Interviewer: How does a helical binder hold a site made mostly of loops, where aromatic and sulfur-containing side chains lie among charged ones? Our target is a DUF115 domain-containing protein from the TACK group, and we start with a 94-residue minibinder.

Target: MAQALVEEYRFGRIVIEGKAYERDVIVTPSGVLSPWWRKEGHLLTLEDLEEAAEAQVDCVVIGTGYSGMMEVLDDVVERFRKKGVKVYIADTRKAVEIYNQLVQKGAKVLAAFHLTC

Starting design: SKKEFYDLLEFFLKNIVNKDEEFKKKMKKVFRRYSEKGDKESAKELVEIIKEKLRYVAENGETEEDREKAQEFLDFLENLREEAVDLMLDVIRQ

Computed backbone of the complex, before any changes:
């Protein structure tokens, strides 16, 4: 079963399966988790992903905000790479494009999208 | 309003922050510092850096639209005082 595509993204708002989210999201093959909260708003740690980090996926896409202000710790990248999972990090506008391309090619994707700065 | 603020902040990020890599690096450090500490000193630093840049663009921006929007955002932050500043800080801490 194919994951849903992101239909629209703009600063502070993302639309998936016809539903608008105005809080940060984690997207998995199982669905959308929102609101997604981080301990430090512009720093992504493994702890912030909780059980989503264990999702069985081919790749991870991280959207770091409209201007890419969210920093991603190296150990996040290393955890997934050790499992053979490719990691893509970009500002959220580009990350959405990457996510859609991967999903359209049939990949199972874990995405974490920071919607604001 | 919240929508008006988001439009102004999006303008700022798109047309000012994203087009000036040196300023973007500075903003990233200040965003991180404020996100980490959340105290009055880091909040004041963040607000003043944004206002200072807005003042510069309001006077020296390349286009009329840039100058007008920068002044509009600056007025929003200064004339609405703590409420507008608090809204901006809340969005930045998300």
């Amino acid at each position: 079963m194919a994951q849903a595509l992101v239909e629209e993204y703009r600063f502070g708002r993302i639309v998936i399966e016809g539903k608008a989210y105005e809080r940060d999201v984690i997207v998995t093959p199982s669905g959308v988790l929102s609101p997604w909260w981080r301990k430090e708003g512009h720093l992504l740690t493994l702890e912030d992903l909780e059980e989503a980090a264990e999702a069985q996926v081919d790749c991870v896409v991280i959207g770091t905000g409209y201007s890419g202000m969210m920093e991603v710790l190296d150990d996040v990248v290393e955890r997934f790479r050790k499992k053979g999972v490719k990691v893509y990090i970009a500002d959220t506008r580009k990350a959405v494009e990457i996510y859609n391309q991967l999903v359209q090619k049939g990949a199972k994707v874990l995405a974490a999208f920071h919607l604001t700065c | 309003s919240k929508k008006e603020f988001y439009d102004l902040l999006e303008f700022f990020l798109k047309n000012i922050v994203n087009k000036d890599e040196e300023f973007k690096k500075k903003m990233k450090k200040v965003f991180r510092r404020y996100s980490e500490k959340g105290d009055k000193e880091s909040a004041k630093e963040l607000v003043e850096i944004i206002k200072e840049k807005l003042r510069y663009v309001a006077e020296n921006g390349e286009t009329e639209e840039d100058r007008e929007k920068a002044q509009e955002f600056l007025d929003f932050l200064e004339n609405l005082r703590e409420e507008a500043v608090d809204l901006m800080l809340d969005v930045i801490r998300q």

Designer: It has to cover the nonpolar surface while satisfying nearby polar groups. Every structure and binding outcome here is computed rather than measured. Mutations always refer to the binder.

Interviewer: Leu13 in helix 1 rests against target Phe11, Tyr66, Ser67 and Cys117, while Glu36 in helix 2 meets the target's like-charged Glu40. Would p.Leu13Ala with p.Glu36Leu tighten or loosen the grip?

Designer: Neither, the predictions suggest, so the starting design stays. Ala13 reaches only Tyr66, and Leu36 grazes Glu40. Lost packing and relieved repulsion might cancel.

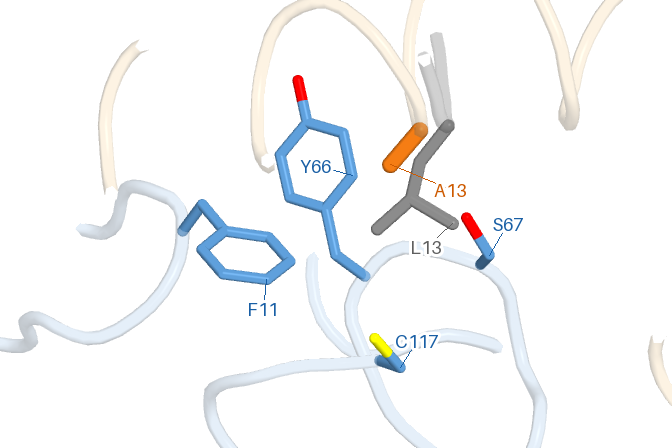
The p.Leu13Ala site, with the old side chain gray, the new one orange, and target Phe11, Tyr66, Ser67 and Cys117 blue. Here and below, any dashes link polar atoms that lie close in one sampled model; only those that persist from model to model count as bonds in the text.

Interviewer: Lys28 in helix 2 touches target Met69, and the backbone of Ile92 in helix 5 hydrogen-bonds to target His42. Does p.Lys28Tyr with p.Ile92Thr do anything to binding?

Designer: Not really; the pair is predicted to be neutral and is dropped. Tyr28 adds a hydrogen bond to target Ser67, but Thr92 loses the one to His42, perhaps an even trade.

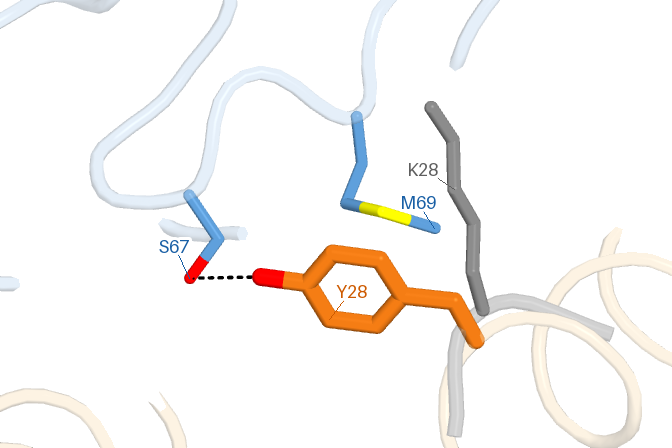
p.Lys28Tyr beside target Ser67 and Met69, with the old binder overlaid on the new pose.

Interviewer: Glu10 in helix 1 lies against target Phe11 and Tyr66, hydrogen-bonding to the latter. How does p.Glu10Asn with p.Lys28Arg affect the favourability of binding?

Designer: It goes down sharply in the prediction. The variant cannot be placed reliably on the target, so its contacts offer no explanation, and neither mutation can be blamed alone.

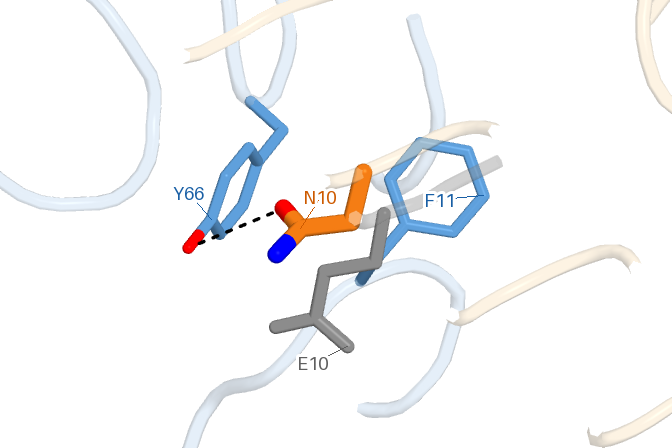
p.Glu10Asn with target Phe11 and Tyr66.

Interviewer: Asn18 in helix 1 hydrogen-bonds to target Ser67. Is p.Asn18Asp an improvement or a regression?

Designer: A large predicted improvement, making it the best design so far. Asp18 keeps that bond and adds a salt bridge to target Arg93. Elsewhere, binder Asp7 and Glu10 pair with target Arg10. A negative charge on a side chain of nearly unchanged shape plausibly suits this spot beside an arginine.

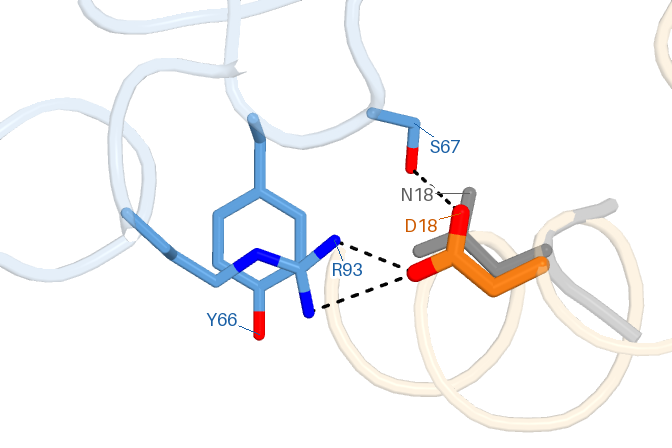
p.Asn18Asp with target Tyr66, Ser67 and Arg93.

Interviewer: Binder Leu13 now touches target Phe11, Tyr66 and Ser67. How does p.Leu13Trp compare in affinity with the best design so far?

Designer: It is predicted to fall short, so leucine stays. Tryptophan also reaches target Met69 and Cys117, but binder Leu9 loses its contact with Cys117. The large ring may crowd its neighbours; touching more does not guarantee a better fit.

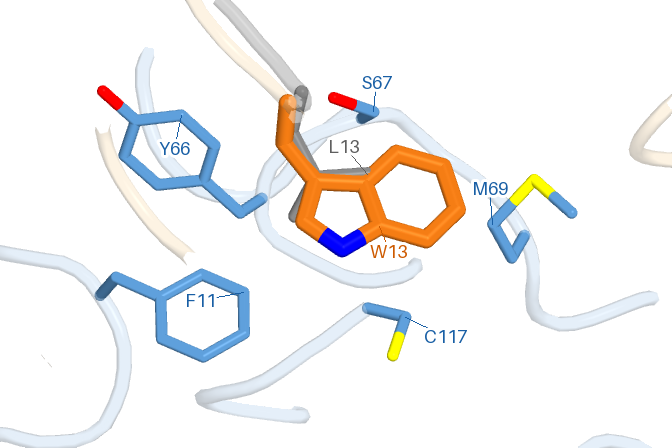
p.Leu13Trp among target Phe11, Tyr66, Ser67, Met69 and Cys117.

Interviewer: Binder Asp18 engages target Ser67 and Arg93, while Glu21 in helix 2 has no lasting target contact. Give me a call on p.Asp18Asn with p.Glu21Pro: keep, cut or indifferent?

Designer: Cut; predicted binding worsens greatly. Asn18 retains the Ser67 bond without the salt bridge, and Pro21 finds no partner. The lost charge may matter, but proline can also distort a helix, and this variant cannot separate the two.

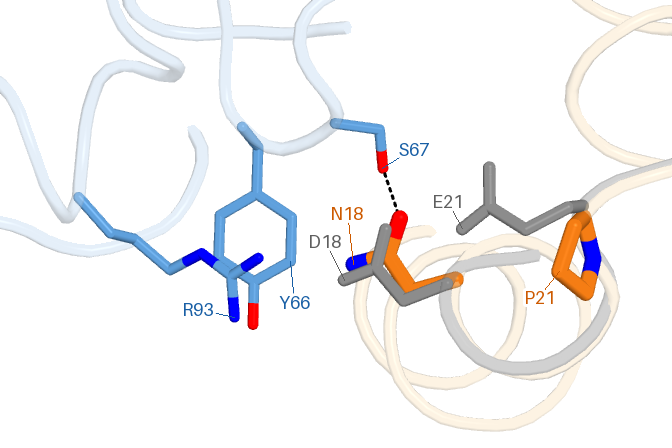
p.Asp18Asn and p.Glu21Pro with target Tyr66, Ser67 and Arg93.

Interviewer: Asp7 in helix 1 pairs with target Arg10, and binder Leu13 still meets target Phe11, Tyr66 and Ser67. Would p.Asp7Val with p.Leu13His tighten or loosen the grip?

Designer: Tighten it, as modelled, and both carry forward. Val7 gives up the salt bridge. His13 keeps leucine's contacts, reaches target Met69 and Cys117, and hydrogen-bonds to Ser67. Binder Asp90 also pairs with target Arg23. A compact polar ring may suit this mixed surface, though neither mutation earns the credit alone.

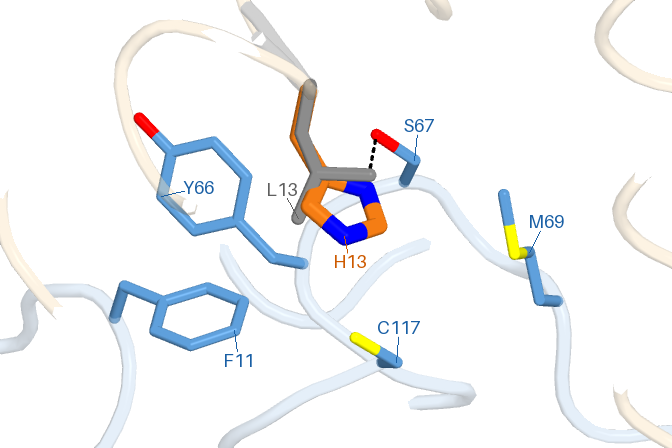
p.Leu13His among target Phe11, Tyr66, Ser67, Met69 and Cys117.

Interviewer: Phe31 in helix 2 sits against target His42, Met69 and Cys117. Does p.Phe31Thr change binding at all?

Designer: Yes, it is predicted to weaken it, so phenylalanine stays. Thr31 reaches only His42. It is probably too short to cover the two sulfur-containing residues, and new hydrogen bonds from binder Ser35 to the target backbone apparently fail to compensate.

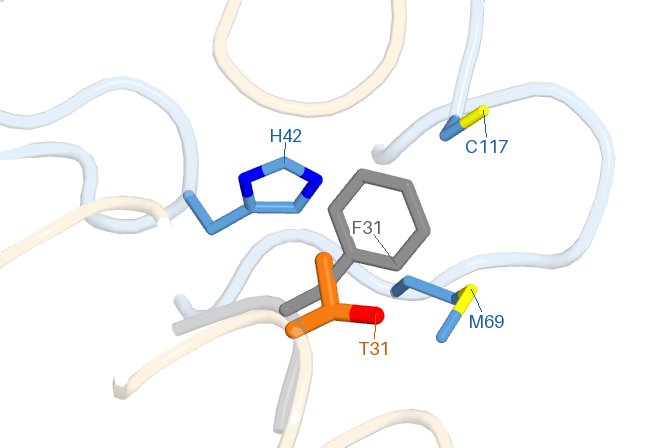
p.Phe31Thr with target His42, Met69 and Cys117.

Interviewer: Binder His13 hydrogen-bonds to target Ser67 amid its packing contacts, and Val91 in helix 5 touches target Cys117. What does p.His13Phe with p.Val91Ile do to the favourability of binding?

Designer: The computed favourability goes down, and both are dropped. Phe13 loses the hydrogen bond and target Met69, while Ile91 shifts to target Thr116. The bridge from binder Asp90 to target Arg23 also disappears. A wholly nonpolar ring may fit position 13 less well, but either mutation could be responsible.

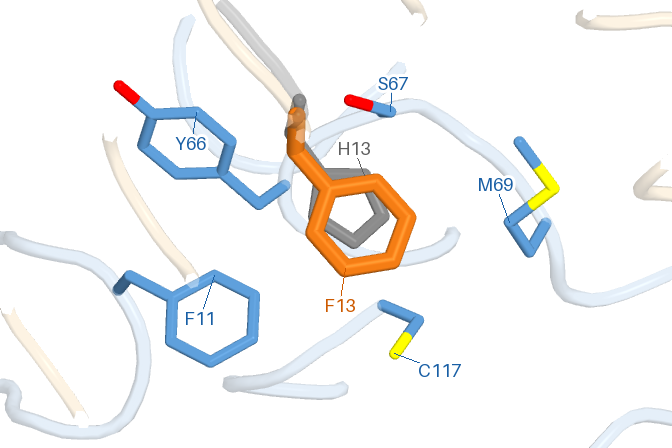
p.His13Phe among target Phe11, Tyr66, Ser67, Met69 and Cys117.

Interviewer: Val17 in helix 1 touches target Met69, and binder Glu36 remains near target Glu40. Is p.Val17Tyr with p.Glu36Lys an improvement or a regression?

Designer: A large predicted regression. Tyr17 contacts Met69 and hydrogen-bonds to the target's Ser67 backbone, but binder His13 loses Met69 and binder Lys24 stops resting on Ser67. Lys36 only brushes Glu40, forming no salt bridge. Tyrosine may displace its neighbours, although the charge reversal could contribute.

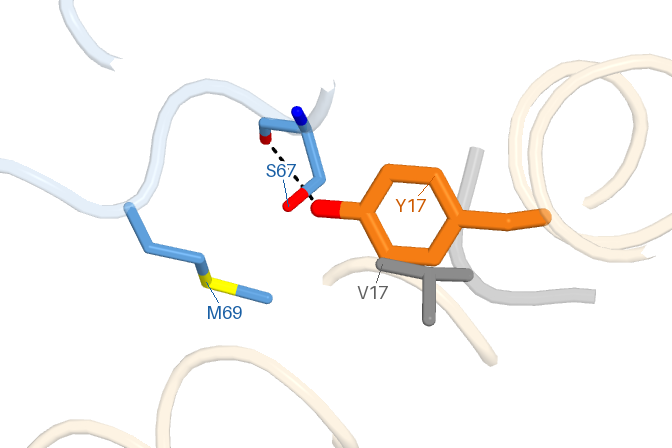
p.Val17Tyr beside target Ser67 and Met69.

Interviewer: Binder Asp18 still bonds to target Ser67 and Arg93. How does p.Asp18Leu compare with the best design so far?

Designer: It matches it closely in predicted affinity, and aspartate stays. Leu18 leans on Ser67 with neither polar interaction. The salt bridge therefore looks dispensable in this background, perhaps because packing substitutes for it. The contacts do not fully explain this position.

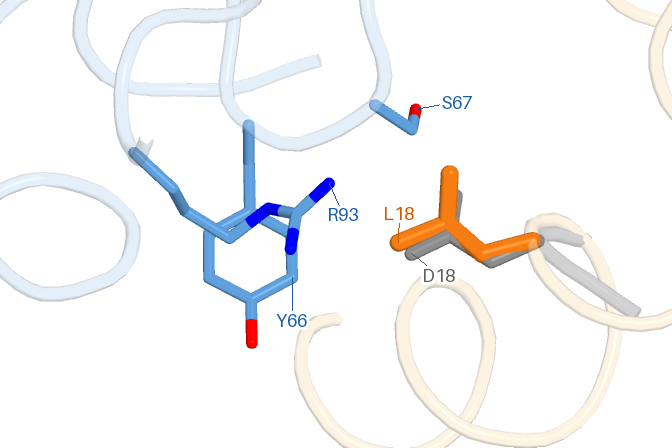
p.Asp18Leu with target Tyr66, Ser67 and Arg93.

Interviewer: Leu9 in helix 1 touches target Phe11, and binder Phe31 covers target His42, Met69 and Cys117. What is your call on p.Leu9Met with p.Phe31Tyr?

Designer: Keep; predicted binding improves, making this the best design so far. Both new residues retain those partners. Binder Lys14 now meets target Tyr66 and binder Ser35 meets target Gly41, while binder His13 loses Met69 and its hydrogen bond to target Ser67. Subtly better packing is plausible, but neither mutation is isolated.

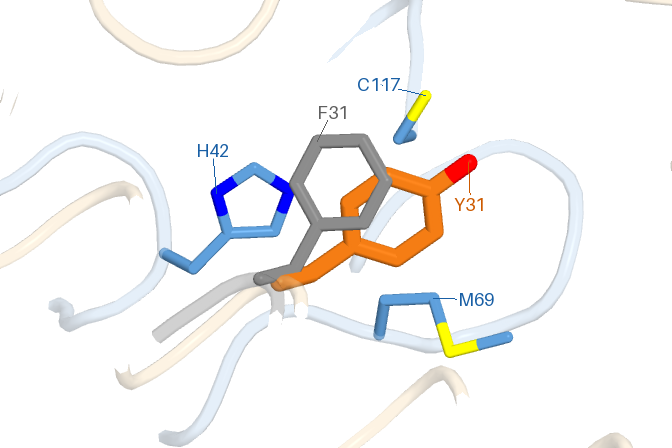
p.Phe31Tyr with target His42, Met69 and Cys117.

Interviewer: That leaves binder His13 against target Phe11, Tyr66, Ser67 and Cys117. Would p.His13Asn tighten or loosen the grip?

Designer: Neither is expected, and histidine stays. Asn13 touches only Tyr66 and Ser67 but restores the Ser67 hydrogen bond, which may offset the lost packing.

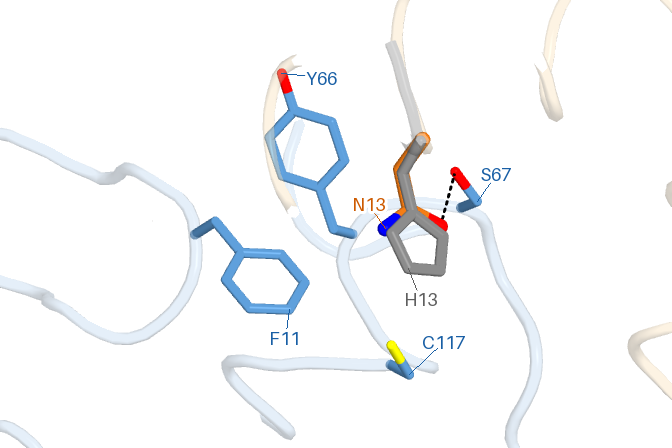
p.His13Asn among target Phe11, Tyr66, Ser67 and Cys117.

Interviewer: Binder Glu36 lies against target Glu40, acid beside acid. Does p.Glu36Ala do anything to binding?

Designer: Not really; it is computed to be neutral and is not adopted. Ala36 hardly reaches Glu40. Any repulsion may be mild, perhaps because binder Arg32 already pairs with that glutamate.

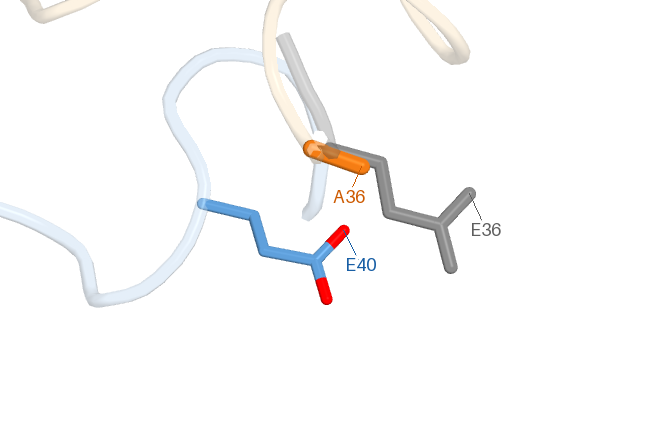
p.Glu36Ala beside target Glu40.

Interviewer: Leu46 in helix 3 makes no consistent target contact. How is the favourability of binding affected when p.Leu46Thr accompanies p.Glu36Ala?

Designer: It is essentially unaffected in the prediction, and neither carries forward. Ala36 again skims target Glu40, and Thr46 remains off the interface, which probably explains the tolerance.

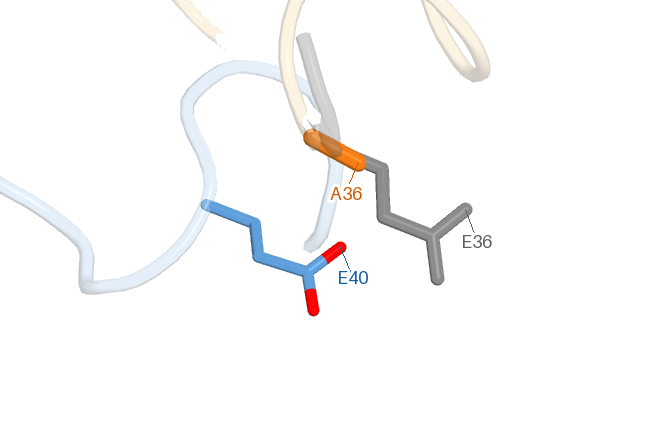
p.Glu36Ala in the double variant, with target Glu40.

Interviewer: Lys26 in helix 2 also lacks a stable target partner. Is p.Lys26Glu an improvement or a regression?

Designer: Neither; predicted binding is on par, and lysine stays. Glu26 finds no partner either, so its charge is probably too remote to matter.

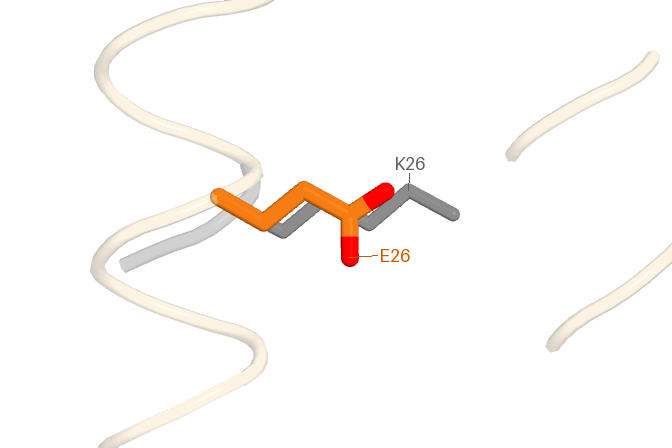
p.Lys26Glu, with no target residue near enough to draw.

Interviewer: Which design comes out best overall?

Designer: The one carrying p.Asp7Val, p.Leu9Met, p.Leu13His, p.Asn18Asp and p.Phe31Tyr. It is predicted to bind far better than the start, with a confidently modelled interface.

Final design: SKKEFYVLMEFFHKNIVDKDEEFKKKMKKVYRRYSEKGDKESAKELVEIIKEKLRYVAENGETEEDREKAQEFLDFLENLREEAVDLMLDVIRQ

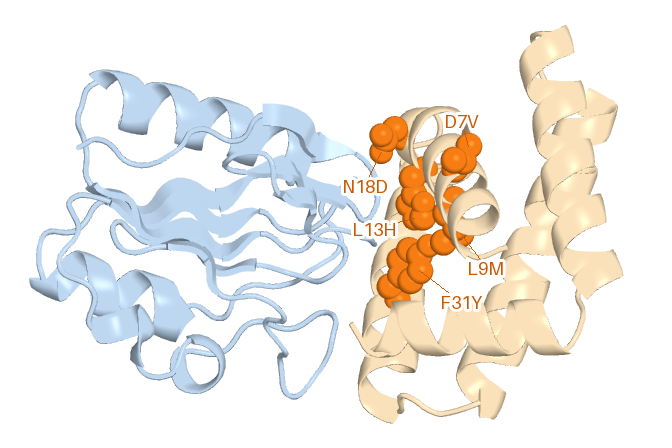
The final complex, with the target pale blue, the binder pale orange, and side chains that differ from the start as orange spheres.

Interviewer: What does this target want from a binder?

Designer: The predictions favor covering target Phe11 and Tyr66 with helix 1, here through Tyr6, Met9, Glu10, His13 and Lys14. Binder position 13 suits a modest polar residue, histidine or asparagine. At position 18, aspartate facing target Ser67 and Arg93 gives the clearest single gain over the starting residue, although leucine does about as well in a later background. Position 31 favors an aromatic ring spanning target His42, Met69 and Cys117. Around these, binder Arg32 pairs with target Glu40 and Glu71, and binder Asp90 with target Arg23, though no variant tests them directly.

The predictions disfavor tryptophan at binder position 13 and threonine at 31. Phenylalanine at 13, tyrosine at 17, proline at 21 and asparagine at 10 also warrant caution, although each appears only alongside another mutation. Removing the acid at 36, or changing positions 26 and 46 away from the interface, offers little expected gain.